The surface this binder covers is mostly helical, with patches of methionine, leucine and phenylalanine set among charged and polar side chains. It belongs to a YlbF family regulator from a Syntrophomonadaceae bacterium.

The target sequence, possibly one domain of the protein: MERDAIISLAFALGGHIAESEELKKFKAKRDAAMNDPAAFELISKFEEVRNKAVEQMQAGEELSEEQQNELHAIEDAMYASPVVMDMVNAQEKFNNMMSAIYYAIDQAVNGGSGCEGGCGSCGSGCC

The starting design, a 94-residue minibinder: GYVADIRRAIRQAQQIQQDITAYLIFLDLPEEVVAGYRNIFDFAGELIRTLQRLLRSAARGATEEDRKEARKVGKMVYYLVRLHRIPPADPSLQ

Backbone model:
Amino acid sequence: MERDAIISLAFALGGHIAESEELKKFKAKRDAAMNDPAAFELISKFEEVRNKAVEQMQAGEELSEEQQNELHAIEDAMYASPVVMDMVNAQEKFNNMMSAIYYAIDQAVNGGSGCEGGCGSCGSGCC
Amino acid sequence: GYVADIRRAIRQAQQIQQDITAYLIFLDLPEEVVAGYRNIFDFAGELIRTLQRLLRSAARGATEEDRKEARKVGKMVYYLVRLHRIPPADPSLQ
């Protein structure tokens, strides 16, 4: 297949992903969460905790018991929020579609040999 | 087992990088959100390199120091899995 034809297929794939139900739903649920004051507050608090935790881990530090408890409490609040969970579930469906796409490409290149050692995800993490 | 746990952690960190890549391509994100995701992407890359080194060392016989480092890095990957899934807030939508 000519290089130009391969690039054309890549454009077509990107267009189909951009128009997918998975991406449309993820964007719609994200917009809904950003417009819900309670959900927005939870997501904003999560961002703060995440940024701090990542900085500490990059410095080689373990998360404190206080930080672990804070993360747990925020996660519990998110699980109790239908608006946040709608977004999280839509995000997961989008992630699963992307993983399936990468898996299909890997299968086409490697003749269907997939990961034999119990690979849970077919994304870039496959053996 | 030890080797299987390292391989799982590598797969999880690679999945984090894949998820972030998709968000950066397909979502319209504010600059500070992009910077946050790039930072997590880069950190996941560091953890993958460490885990790959530990995997190679395991073929020659993992030391106790190797096992201690693997547990520390594995815990970091565990937290990154939990932390990367929620999209950051977009203040422009308020």

All structures and binding outcomes here are computed, not measured.

The binder's first helix lies against the target's Phe94, Asn95 and Met98. Its second and third helices meet the area around target Met57, and its tail runs toward target Phe40. Each candidate makes a few replacements in the incumbent, the best design so far. Residues belong to the binder unless marked as the target's.

Do F43L, K75R and A89P sacrifice binding strength?

Result: No, predicted strength improves, and this candidate becomes the incumbent. On the second helix, Leu43 keeps phenylalanine's contacts with target Met57 and Gln58 and adds target Val54, while Ile40 settles against target Arg50 and Val54. Arg75 preserves the salt bridge to target Glu62. In the tail, Pro89 gives up a backbone hydrogen bond to target Glu47 but reaches target Ile43. Closer hydrophobic packing may explain the gain, though no single replacement can claim it.

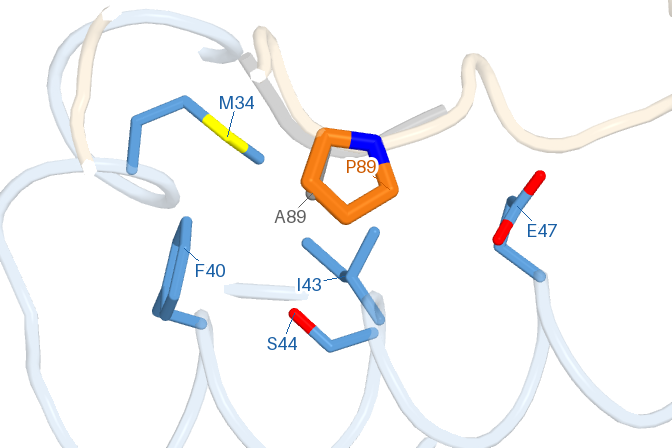
A89P beside target Phe40, Ile43 and Glu47, with the old side chain gray, the new one orange and target residues blue. Here and below, any dashes link polar atoms that lie close in one sampled model; the text follows the consensus of the predictions, so the two can differ.

Do D19E, L29I and P89Y reduce how well the binder holds on?

Result: No, the modelled hold is about the same, so the incumbent stays. Glu19 leans more fully on target Asn95, Ile29 loses a marginal contact, and Tyr89 lies against target Met34, Phe40 and Glu47. The tail seems to have room for a ring here, with no evident benefit.

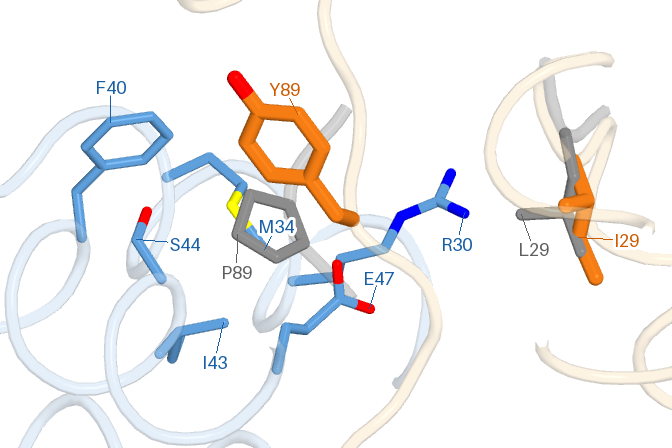
P89Y and L29I with target Arg30, Met34, Phe40 and Glu47.

What do Q18T, L80K and R85V do to affinity?

Result: They sharply reduce predicted affinity. Thr18 still touches target Tyr102, and Val85 keeps the backbone hydrogen bond to target Gln91, so direct contacts explain little. Lys80 puts a charge where leucine grazed the target's nonpolar Val54 and Met57, which may unsettle the third helix. Nearby, Lys72 loses its hydrogen bond to target Gly60.

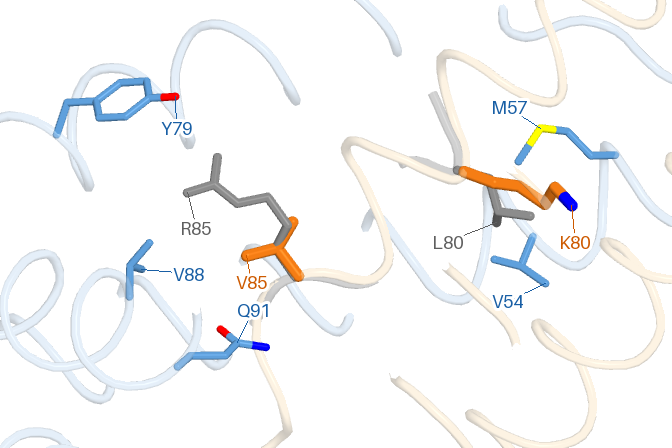
R85V and L80K with target Val54, Met57, Val88 and Gln91.

Is binding strength sacrificed with R11Y, Q15A and F26M?

Result: Yes, predicted strength falls. Position 11 has no stable target contact either way, but Ala15 cannot make glutamine's hydrogen bond to target Ser99. Met26 retains the target's Ile17, Leu23 and Phe94 while losing its Gly14 and Met98, suggesting that a flexible chain fills this patch less well than a ring. Either loss could matter.

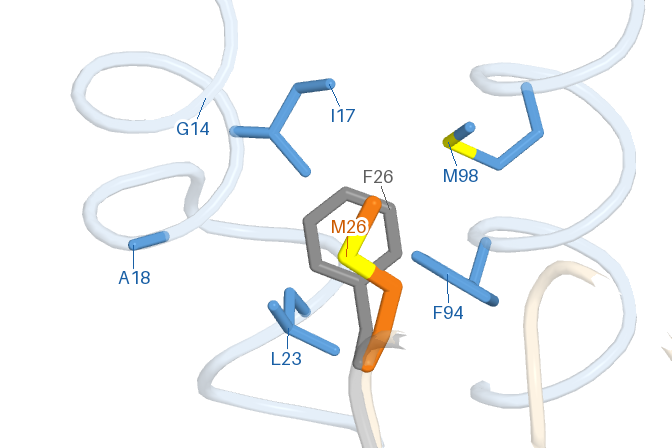
F26M among target Gly14, Ile17, Leu23, Phe94 and Met98.

Do Y23W, R82F and L83G loosen the binder's hold?

Result: Yes, the computed hold is reduced. Trp23 loses tyrosine's hydrogen bond to target Gln91 and its contact with target Phe26. Phe82 trades a salt bridge to target Glu75 for packing. Gly83 has no side chain to put against target Phe46, Arg50 and Leu71, and glycine also tends to destabilize helices. All three are plausible costs.

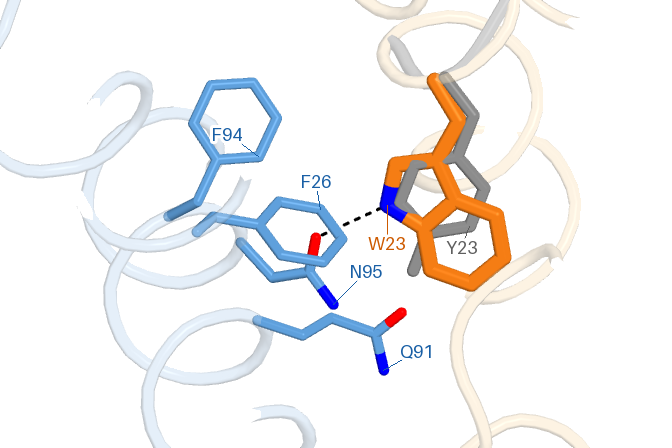
Y23W with target Phe26, Gln91, Phe94 and Asn95.

How do R11K, L27M and D28P affect affinity?

Result: They leave predicted affinity about where it was, and are not kept. Lys11 stays off the interface. In the loop after the first helix, Met27 covers target Phe26 and Lys27 as leucine did, and Pro28 also meets target Lys27. One medium-sized hydrophobic side chain apparently stands in for another.

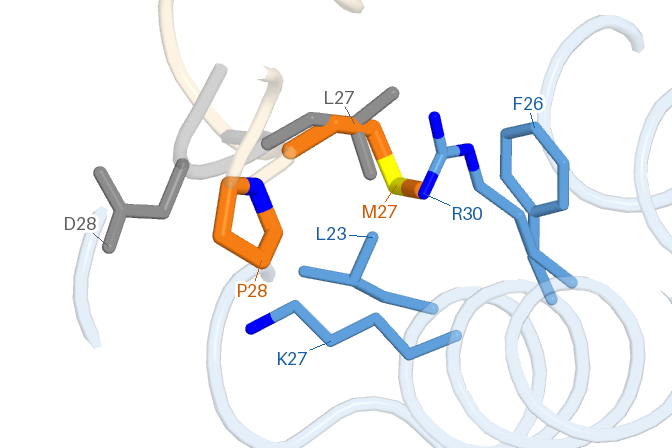
L27M and D28P near target Phe26, Lys27 and Arg30.

Do L83Y, H84L and D90I cost binding strength?

Result: Yes, modelled strength drops. Tyr83 finds a hydrogen bond to target His72 but abandons leucine's packing and backbone hydrogen bond with target Arg50. Leu84 gains contact with target Arg50 and Val54, and Ile90 with target Met34 and Phe40. Extra contacts do not guarantee a better fit, and the bulk at 83 may outweigh them.

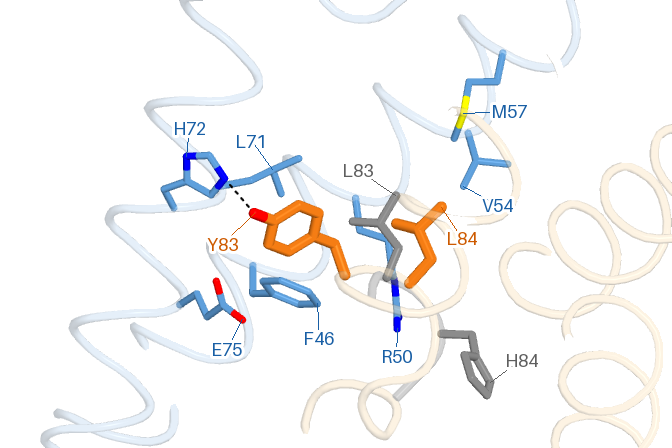
L83Y and H84L with target Phe46, Arg50, Val54 and His72.

Do F26Y and Y79R reduce the hold on the target?

Result: Yes, the predicted hold weakens. Tyr26 brings a hydroxyl into a nonpolar patch, gaining target Ala18 but losing target Gly14 and Met98. On the third helix, Arg79 keeps only target Leu63, giving up the ring's contact with target Leu71 and the hydrogen bond to target Gln68. Added polarity may suit neither site.

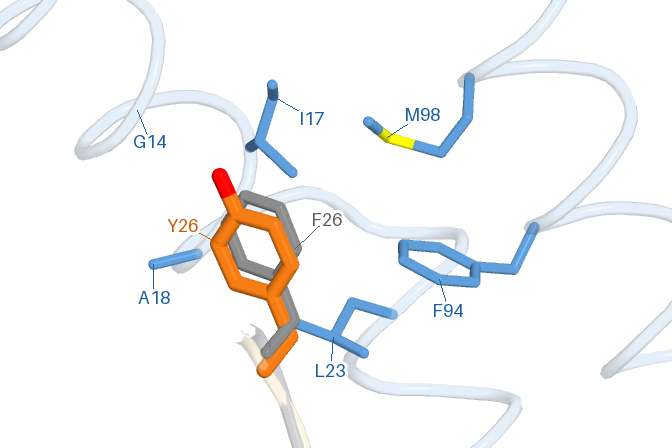
F26Y among target Ile17, Ala18, Leu23, Phe94 and Met98.

What happens to affinity with D19E, I40T and L43F?

Result: Computed affinity goes down. Glu19 again rests on target Asn95, and the smaller Thr40 largely withdraws from target Arg50 and Val54. Phe43 restores several of the starting design's contacts but loses target Val54. That hints that leucine fits position 43 better, although this candidate does not isolate it.

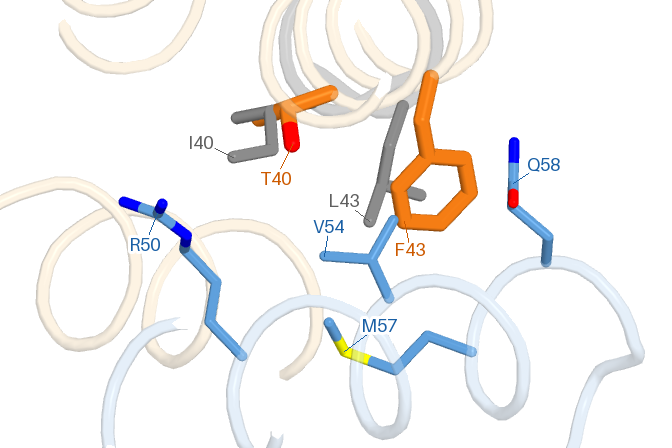
L43F and I40T with target Arg50, Val54, Met57 and Gln58.

Do F26A and P87W sacrifice binding strength?

Result: Yes, some predicted strength is lost. Ala26 is too short to reach target Gly14, Ile17 and Met98, and neighboring Tyr23 loses packing too. At the base of the tail, Trp87 touches target Val88, whereas proline touched target Phe26. An underfilled hydrophobic patch and a less constrained tail could both contribute.

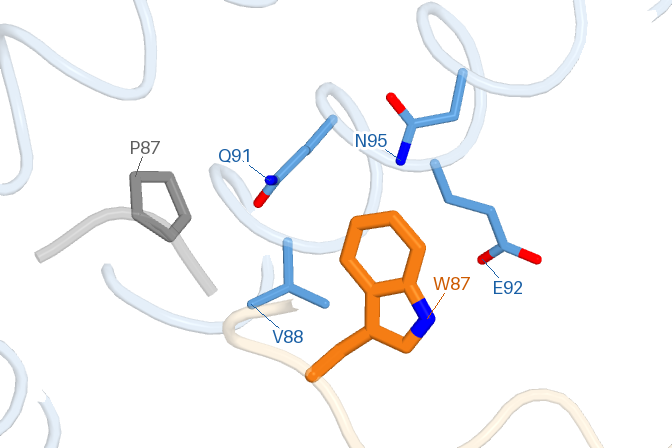
P87W with target Val88, Gln91 and Glu92, the old binder laid onto the new pose.

Does the binder hold less well with D19S, K72D and R82L?

Result: Yes, the modelled hold is greatly reduced. Ser19, like aspartate, only brushes target Asn95. Asp72, however, loses lysine's hydrogen bond to the backbone of target Gly60 and places a negative charge beside target Glu62. Leu82 forfeits the salt bridge to target Glu75. The likely lesson is that this acidic stretch favors positive partners.

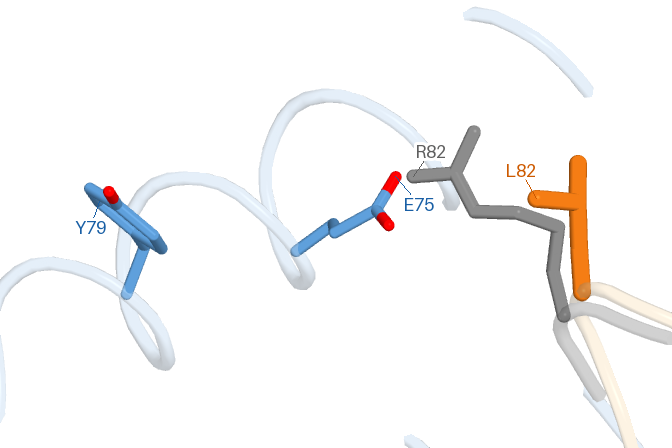
R82L beside target Glu75 and Tyr79.

What do L27D, R85D and P87Q do to affinity?

Result: They lower predicted affinity by a wide margin. Asp27 forms a salt bridge with target Arg30 but no longer covers target Phe26 and Lys27. Asp85 loses the backbone hydrogen bond to target Gln91, and Gln87 leaves target Phe26, bonding through its backbone to target Tyr79. With Tyr23 also parting from target Phe26, the new polar contacts seem poor compensation for exposing that ring.

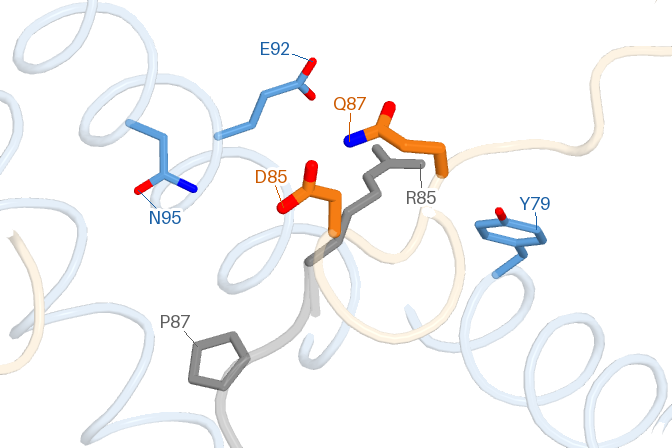
P87Q and R85D with target Tyr79, Glu92 and Asn95, the old binder laid onto the new pose.

Do L29M, Y79W and I86T give up binding strength?

Result: No, predicted strength is roughly preserved, and the incumbent stands. Met29 remains peripheral. Trp79 keeps tyrosine's packing partners and adds target Met57, though without the hydrogen bond to target Gln68. Thr86 retains target Phe46 and Met78 but sheds isoleucine's other contacts. Each change may be tolerated, or gains and losses may cancel.

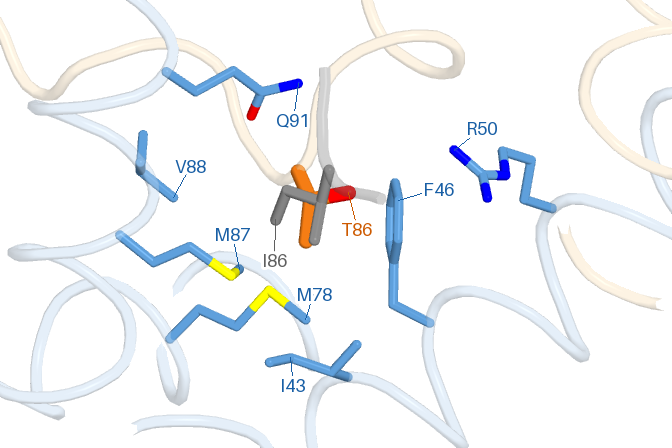
I86T among target Ile43, Phe46, Arg50, Met78 and Val88.

Do L27I and I40V weaken the binder's hold?

Result: No, the computed hold is essentially unaffected, and neither is carried forward. Ile27 keeps target Phe26 while losing target Lys27, and Val40 only skims target Arg50 and Val54. Close packing at position 40 appears dispensable.

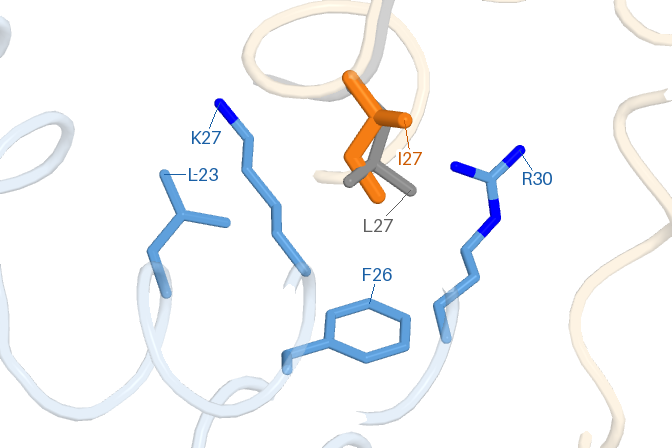
L27I near target Leu23, Phe26 and Lys27.

How does affinity respond to I40T and P88Y?

Result: Predicted affinity rises, making this candidate the incumbent. Thr40 again retreats from the target. Tyr88 lies against target Glu47 and Arg50 as proline did, but offers a broader face. Elsewhere, Asp19 gains a hydrogen bond to target Asn95, and Arg85 gains one to target Tyr79. Since I40T also appears in a weaker candidate, Tyr88 is the likelier contributor, but it is not tested alone.

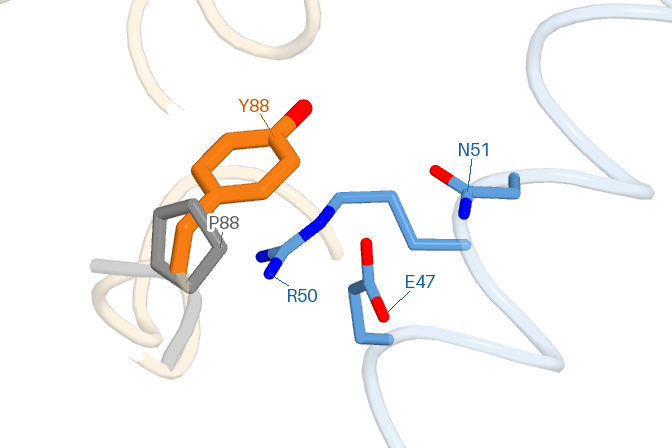
P88Y beside target Glu47, Arg50 and Asn51.

Is strength sacrificed with N39S, M76N and P89M?

Result: No, modelled strength stays about level, and the incumbent remains. Ser39 gains hydrogen bonds to target Gln58. Asn76 keeps target Met57 and swaps its other packing for a hydrogen bond to the backbone of target Glu61. Met89 reaches target Met34 and Met87, while Asp90 loses its salt bridge to target Arg30. The exchanges seem to balance.

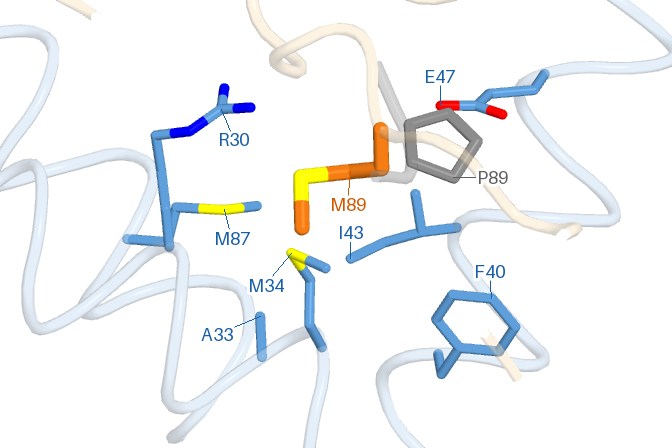
P89M among target Met34, Phe40, Ile43, Glu47 and Met87.

Do Q18N, R75K and Y88R reduce how well the binder holds on?

Result: No, the predicted hold barely moves, so they are not adopted. The shorter Asn18 loses the hydrogen bond to target Ser99, while Lys75 maintains the salt bridge to target Glu62. Arg88 pairs with target Glu47 and bonds to target Asn51, but repulsion from target Arg50 may offset those gains.

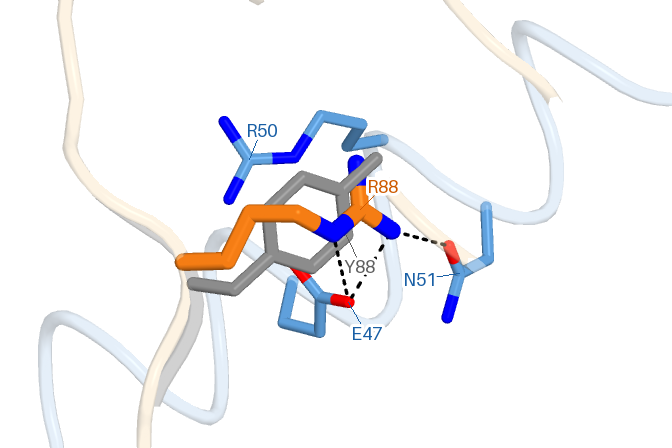
Y88R beside target Glu47, Arg50 and Asn51.

What do Q15E and L27A do to affinity?

Result: They reduce computed affinity. Glu15 loses the hydrogen bond to target Ser99, as does the unchanged Gln18. Ala27 makes a backbone hydrogen bond to target Arg30 but gives up leucine's packing against target Phe26 and Lys27. The first helix may therefore be less well anchored in two places.

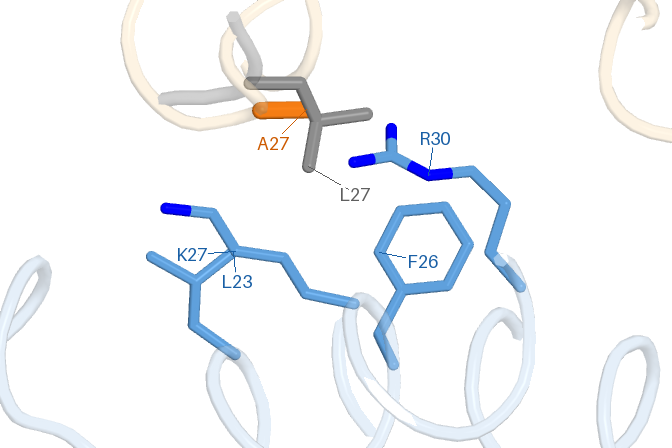
L27A near target Phe26, Lys27 and Arg30.

Do R75F and M76I sacrifice binding strength?

Result: Yes, predicted strength declines. Phe75 cannot form a salt bridge with target Glu62, and the branched Ile76 keeps target Met57 but misses target Gly60 and Glu61. Because candidates with Lys75 or Asn76 hold level, the missing charge is a reasonable suspect, though isoleucine's shape may also count.

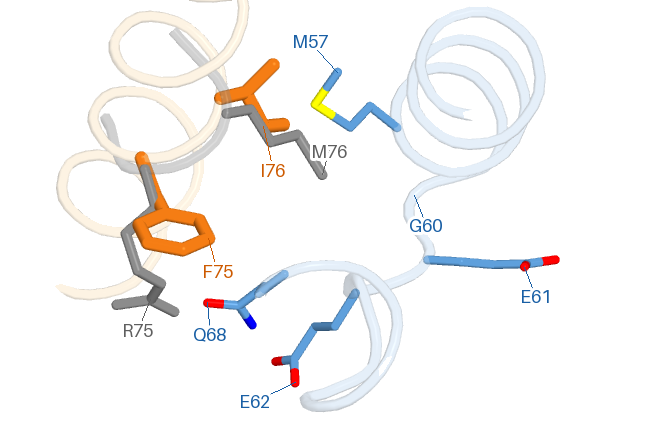
M76I and R75F with target Met57, Gly60, Glu61, Glu62 and Gln68.

The best design overall carries I40T, F43L, K75R, P88Y and A89P. It is predicted to bind far better than the starting design, and its interface is modelled with confidence.

Its sequence: GYVADIRRAIRQAQQIQQDITAYLIFLDLPEEVVAGYRNTFDLAGELIRTLQRLLRSAARGATEEDRKEARKVGRMVYYLVRLHRIPYPDPSLQ

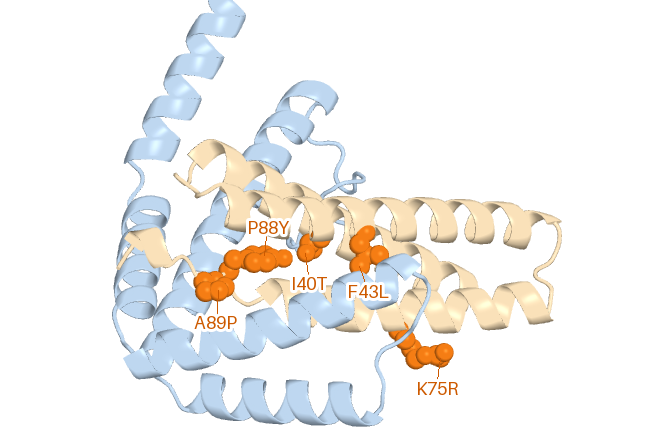
The final complex, with the target pale blue, the binder pale orange and side chains that differ from the start as orange spheres.

Because replacements always come in groups, what this target wants has to be inferred. Along the binder's first helix, the predictions favor Phe26 in the patch formed by target Ile17, Leu23, Phe94 and Met98, supported by hydrogen bonds from Tyr23 and Gln15. Position 27 does best with a hydrophobic side chain large enough to cover target Phe26, and position 43 with leucine.

On the third helix, they favor positive charges at 72, 75 and 82 facing the target's Glu62 and Glu75, an aromatic ring at 79, leucine at 83 and arginine at 85. In the tail, the best predictions keep Pro87 and place tyrosine or arginine at 88, while position 89 accepts varied side chains.

The changes to avoid, by these predictions, are removing or reversing those positive charges, shrinking 26, 27 or 83 to alanine or glycine, putting tyrosine at 26 or 83, and bringing charge into the packing at 27, 79 or 80.